Side-chain changes in a minibinder against a sorbitol phosphotransferase component

Let us begin with a glutamine on one of the target's strands, which met the starting binder through both its side chain and its backbone. The target was the sorbitol-specific phosphotransferase system component IIA from Actinomadura, or possibly one domain of it.

Target sequence: MARKNIGLRQGTQAHLEGGMQMGLVRVIEGTDGVPPEVVVCVKDEEEKEYTLHPGDSFLIGEQTWKLDRIGEPVRNRWGAVFSRVD

Starting minibinder, 65 residues: SVMDMSDPELREYLRFQVRVLRDNPRKLRRAERLLREAERAGGSERTRRQAERLFREVQDPGDRQ

Modelled complex:
Amino acid sequence: MARKNIGLRQGTQAHLEGGMQMGLVRVIEGTDGVPPEVVVCVKDEEEKEYTLHPGDSFLIGEQTWKLDRIGEPVRNRWGAVFSRVD
Amino acid sequence: SVMDMSDPELREYLRFQVRVLRDNPRKLRRAERLLREAERAGGSERTRRQAERLFREVQDPGDRQ
């Protein structure tokens, strides 16, 4: 069964179908009206980087993924949750 | 596993690791050293064992067996 949700912590990565990869580079939690940012690296046929806000969509190969939310930090490490839209 | 990668596959794997780890200076330095070793020497067994250990430290828990 294909994964439809992925949670990652900073400095971790997940393997997807077809040898594709997604890695969470960092999470910048915004303060005082500054929106939060999430930087991800993706490997499909090429290596790409996205800077995302919650709700943004991005591509991994032919798959559309969305940054759902920034999770609570655990022992100094922020996390983010992604879901496949299509 | 890292131990079974060809030399080109190991280099590409380590390059991606470097990109993911750029805000983790300690692990970044380990990944960069391993990448340089793999580029220079073609990925010795010792280099592969060290890369495998780093891989386990950075792998998403949901992907582990």

That glutamine, target Q13, touched the binder's first helix, its third helix and the loop beyond. Every structure and outcome here came from computational prediction and assessment of the interface, with nothing measured. Each candidate was built on the best design so far, the incumbent, and compared with it. I will label target residues as such; all others are the binder's.

1. N24E changed a residue in the loop after the first helix that had no consistent partner. The change was predicted to strengthen binding and was kept. The glutamate hydrogen-bonded to target Q10 and lay against target G11, probably helped by its longer reach.

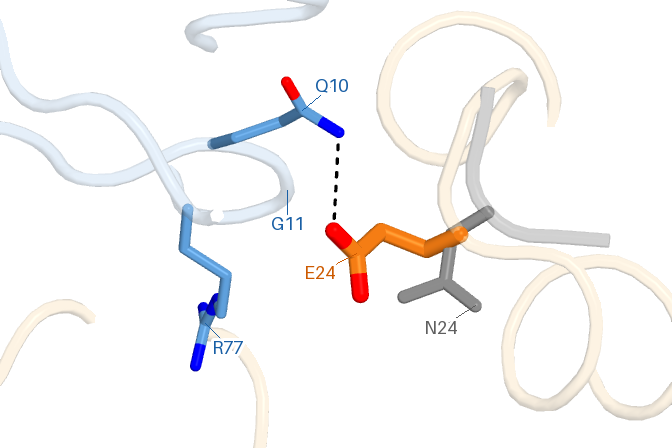
N24E beside target Q10, G11 and R77, with the old side chain gray, the new one orange and target residues blue. Only one of the repeated predictions is pictured each time, with dashes for its possible hydrogen bonds; the discussion ignores those that don't recur across predictions.

2. F16Y, V58S and D63E came together. F16, in the first helix, had nestled against target Q21, C41, V42, K43 and E47; V58 had shared a backbone hydrogen bond with target Q13; D63 had paired with target R3. This combination was predicted to weaken binding. Y16 kept most of the packing and S58 the backbone bond, while E63 lost its partner. No single change could be blamed.

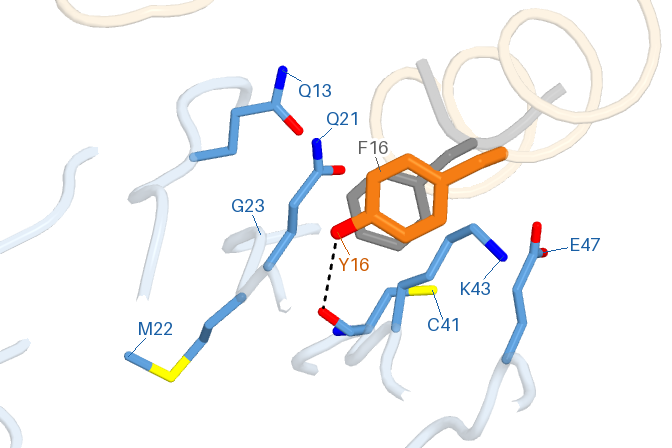
F16Y among target Q21, C41, K43 and E47.

3. F16G removed the ring from that same patch around target C41. The model predicted weaker binding. Glycine only grazed target Q13 and Q21, and the binder shifted, suggesting that the ring's bulk had helped seat the helix.

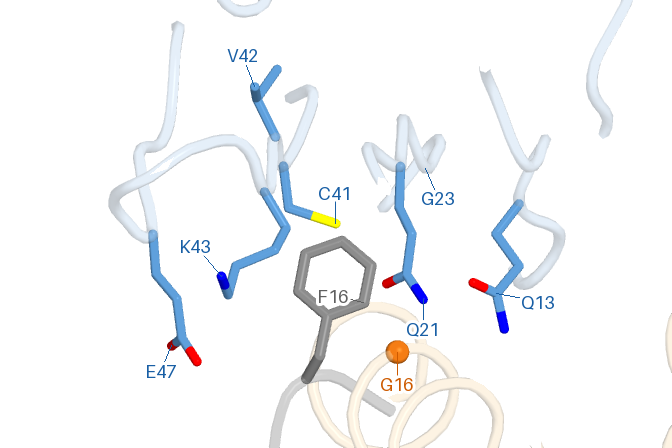
F16G with target Q13, Q21, C41 and K43.

4. Next came three loop changes, D23E, Q59R and D63E. D23 had engaged target Q10 and R26, Q59 had hydrogen-bonded to target H15, and D63 had paired with target R3. Predicted binding stayed about level, and the incumbent remained. Both glutamates preserved their salt bridges, and E63 added contacts with target A14 and H15, perhaps offsetting the hydrogen bonds lost at positions 23 and 59.

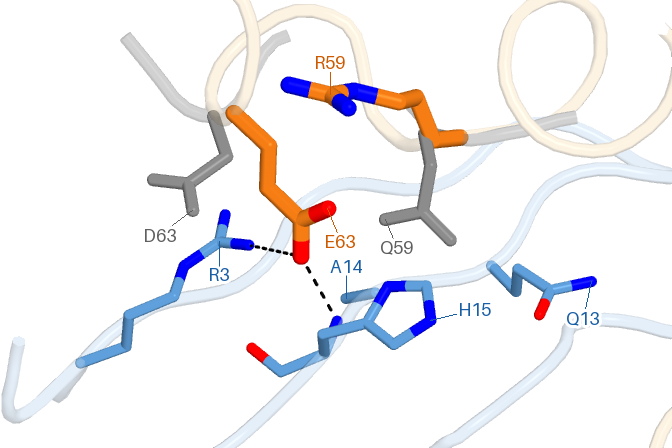
D63E and Q59R near target R3, Q13, A14 and H15, with the old binder laid onto the new pose.

5. F16I put a branched aliphatic side chain where the ring had spanned target Q21 to E47. Binding was predicted to weaken. Isoleucine touched target Q13, C41, K43 and E47 but missed target Q21 and V42. Apparently hydrophobicity alone could not replace a broad, flat ring.

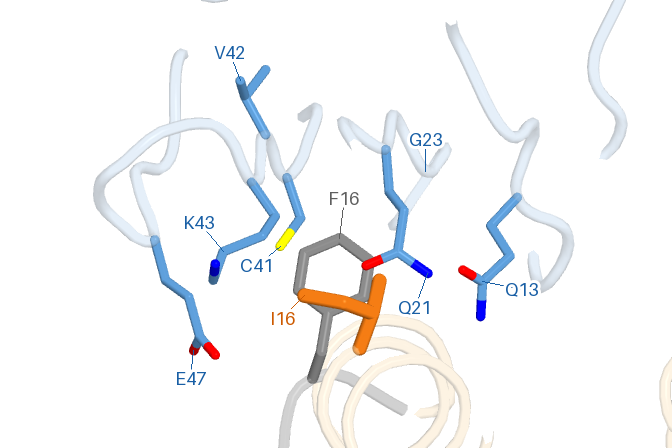
F16I among target Q13, Q21, C41, V42, K43 and E47.

6. R22W replaced a loop arginine that had rested on target V25 and formed a salt bridge with target E49. This was predicted to weaken binding greatly. The binder could not be placed reliably, so any explanation was tentative: lost charge pairing, awkward bulk, or both.

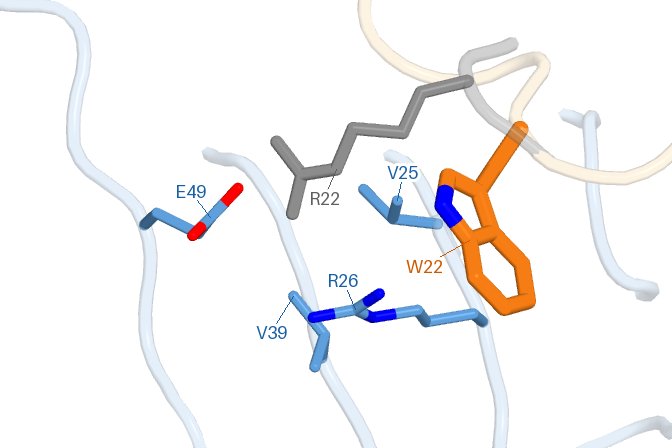
R22W with target V25, R26, V39 and E49.

7. D60A trimmed an aspartate in the last loop that had leaned on target L8. The prediction was for stronger binding, and this candidate became the incumbent. A60 made a backbone-to-backbone hydrogen bond with target Q13; a small, uncharged side chain may have let the loop settle against the strand.

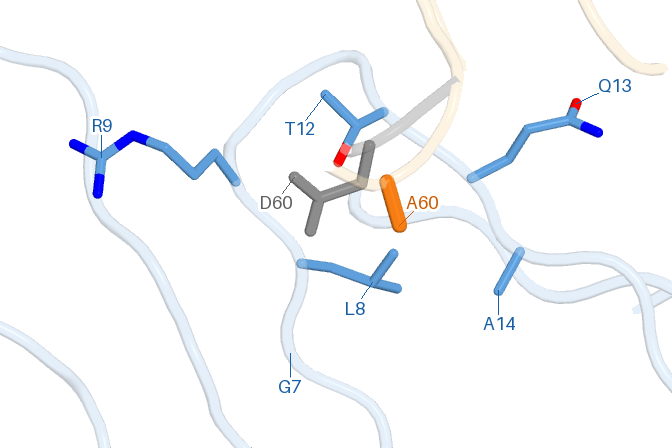
D60A near target L8, Q13 and A14.

8. Q59E made an acid of the amide that had hydrogen-bonded to target H15. It was predicted to weaken binding. E59 retained that bond and packed against target Q13, while binder Q17 lost its hydrogen bond there. That loss, or the added charge, may have mattered.

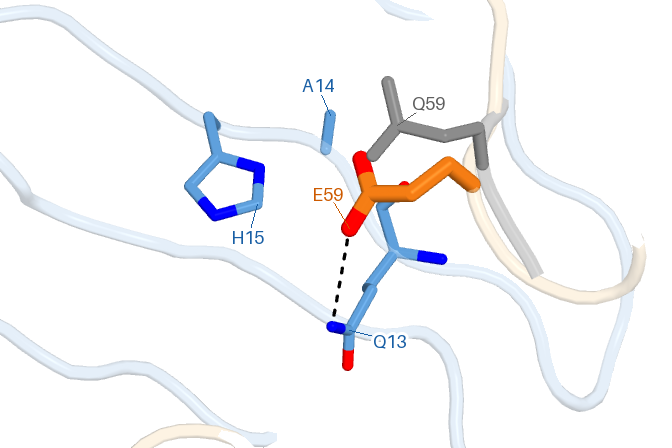
Q59E beside target Q13, A14 and H15.

9. Q59R gave the same partner of target H15 a positive charge. Computed binding hardly moved, and the change was not kept. Arginine merely brushed target T12 and Q13, so the bond to the histidine appeared dispensable.

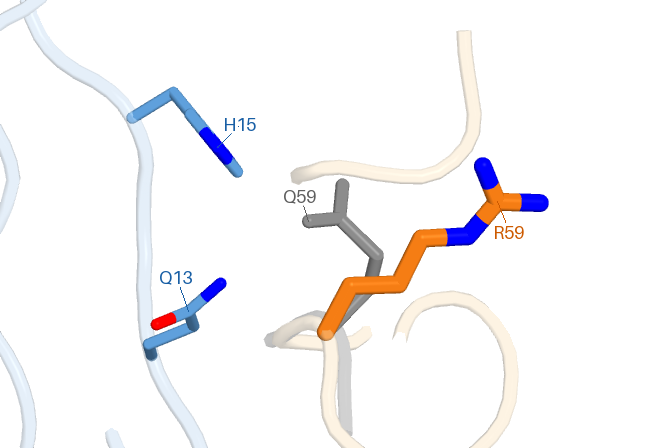
Q59R beside target Q13 and H15.

10. Y13L, D23L and Q59Y were combined. Y13 had skimmed target Q13 and Q21, D23 had bonded to target Q10 and R26, and Q59 to target H15. Together they were predicted to weaken binding sharply. L13 remained peripheral and Y59 engaged target Q13 and H15, but L23 lost both the salt bridge and the backbone hydrogen bond. Those losses were plausible contributors, though not tested alone.

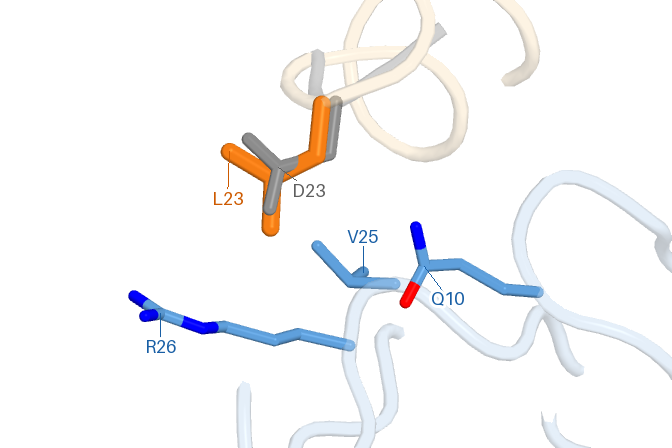
D23L with target Q10, V25 and R26.

11. E24D shortened the glutamate that by then touched target Q10 and G11 and paired with target R77. Weaker binding was predicted. Aspartate held no lasting contact, and the binder moved. Since asparagine had also lacked a partner here, reach seemed to matter beyond charge alone.

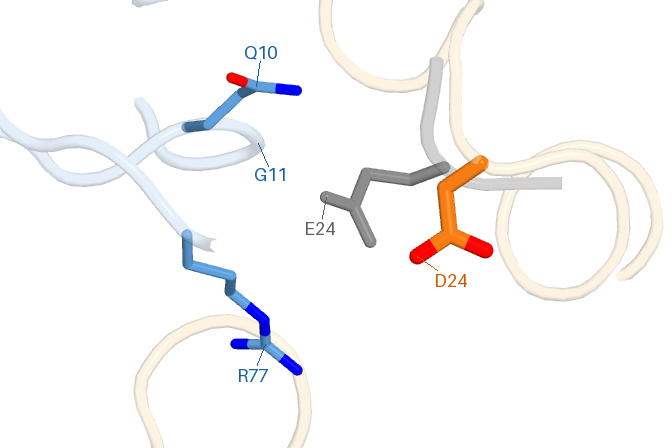
E24D near target Q10, G11 and R77.

12. V58W enlarged the third-helix residue whose backbone had bonded to target Q13. This change was predicted to weaken binding. Tryptophan lay against target R9, the backbone bond disappeared and the pose shifted, as though the ring could not fit the earlier arrangement.

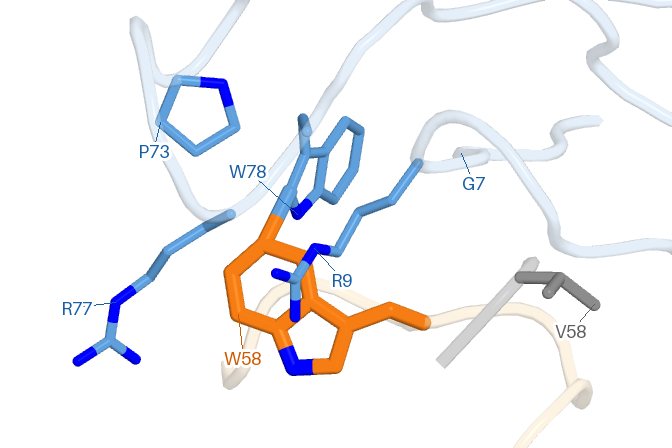
V58W near target G7, R9, R77 and W78, with the old binder laid onto the new pose.

13. Y13E, R15E and D23L followed. Y13 had lightly touched target Q13 and Q21, R15 had grazed target E47, and D23 had held target Q10 and R26. Modelled binding weakened. Although E13 hydrogen-bonded to target H15 and Q21, E15 brought negative charge near target E47, and L23 again gave up the salt bridge. Poorer charge matching probably outweighed the gains.

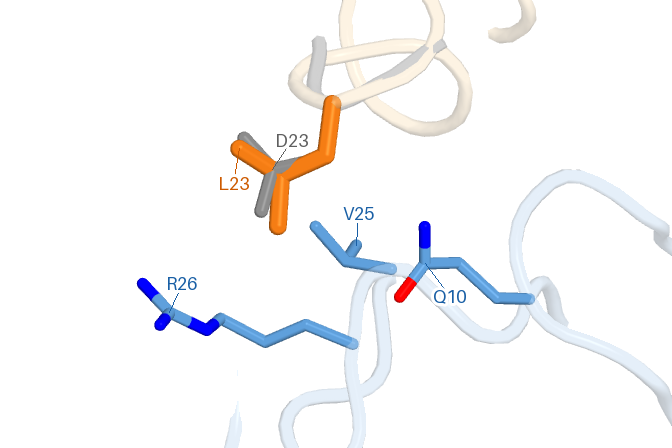
D23L beside target Q10, V25 and R26.

14. E12S, V20Y and F55R changed three helical positions. E12 had paired with target K43, V20 had covered target G11 and G23, and F55 had rested on target H15. The set was predicted to strengthen binding, and all three were carried forward. S12 hydrogen-bonded to target K43, Y20 extended its coverage to target T12, Q13 and C41, and R55 made only glancing contact. Glycines leave room on a strand for a ring, making Y20 an appealing explanation, but its share was not isolated.

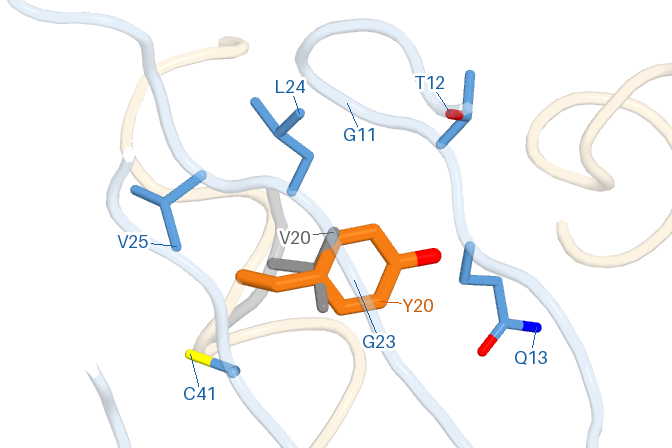
V20Y over target G11, T12, Q13, G23 and C41.

15. R19K exchanged one positive residue for another in the first helix, where arginine had packed and paired with target E47. Binding was predicted to weaken severely. No trustworthy pose emerged; perhaps lysine could not reproduce the geometry of arginine's broad, hydrogen-bonding tip.

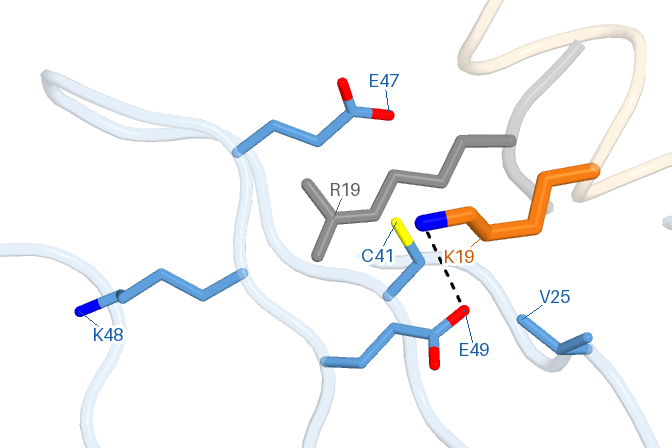
R19K with target C41, E47 and E49.

16. Q17M, Y20F and G62K arrived together. Q17 had just reached target Q13 and Q21, Y20 had covered the patch around target G11 and G23, and G62 had skimmed target R3. Predicted binding was essentially unchanged, so the incumbent stayed. M17 and K62 found no regular partners, while F20 matched the tyrosine's packing, suggesting that the hydroxyl mattered little.

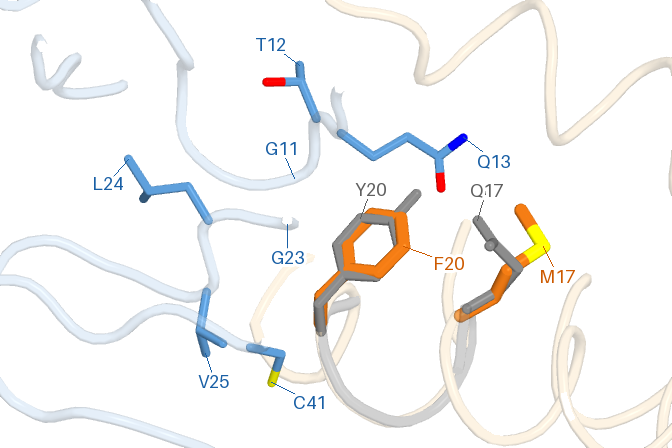
Y20F and Q17M near target G11, T12, Q13, G23 and C41.

17. A60S added a hydroxyl where the backbone had bonded to target Q13. It made little difference to predicted binding, and alanine was retained. Serine preserved that bond, consistent with either small, neutral residue suiting the loop.

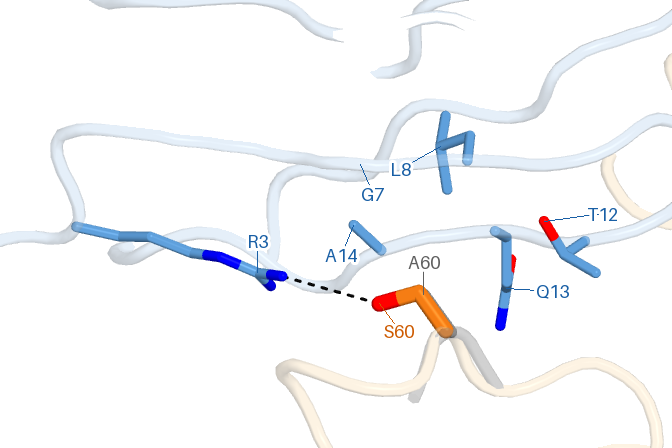
A60S near target L8, Q13 and A14.

18. R22T put a short, neutral residue in place of the arginine contacting target V25 and E49. A large weakening of binding was predicted, with no dependable pose. Because tryptophan had fared similarly, losing arginine's charge and reach seemed a likelier cause than bulk alone.

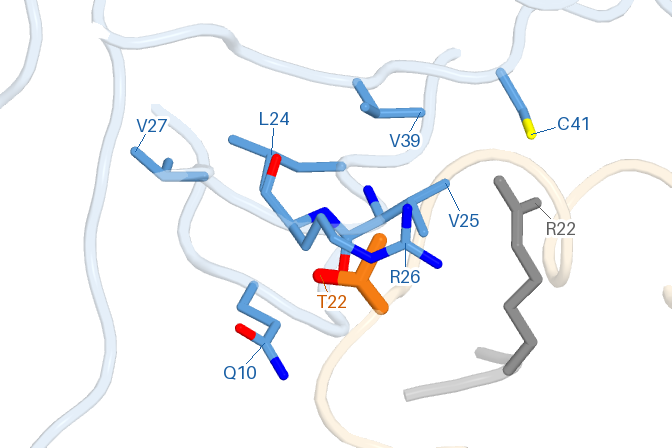
R22T near target V25, R26 and V39, with the variant laid onto the earlier design's pose.

The best design was therefore candidate 14, carrying E12S, V20Y, N24E, F55R and D60A. It was predicted to bind far more strongly than the start.

Final sequence: SVMDMSDPELRSYLRFQVRYLRDEPRKLRRAERLLREAERAGGSERTRRQAERLRREVQAPGDRQ

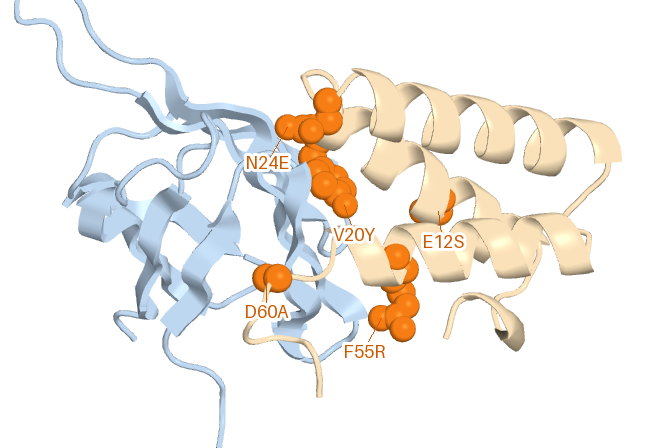
The whole final complex, with the target pale blue, the binder pale orange and side chains that differ from the start as orange spheres.

So what did this target want from a binder? The predictions favored an interface carried by the first helix and its following loop. At position 16, against the patch around target C41, they preferred phenylalanine to glycine or isoleucine. They also appeared to favor an aromatic ring at 20, over target G11 and G23, although that evidence came from combined changes. Around this packing they favored arginines at 19 and 22 for target E47 and E49, a glutamate at 24 long enough to reach target Q10 and R77, and probably an acid at 23 for target R26.

Farther along, the predictions favored modest side chains that let the backbone meet target Q13: valine at 58, and alanine or serine at 60. They argued against replacing either key arginine, even with lysine at 19, and against shortening E24, putting tryptophan at 58 or placing an acid at 59 or 60.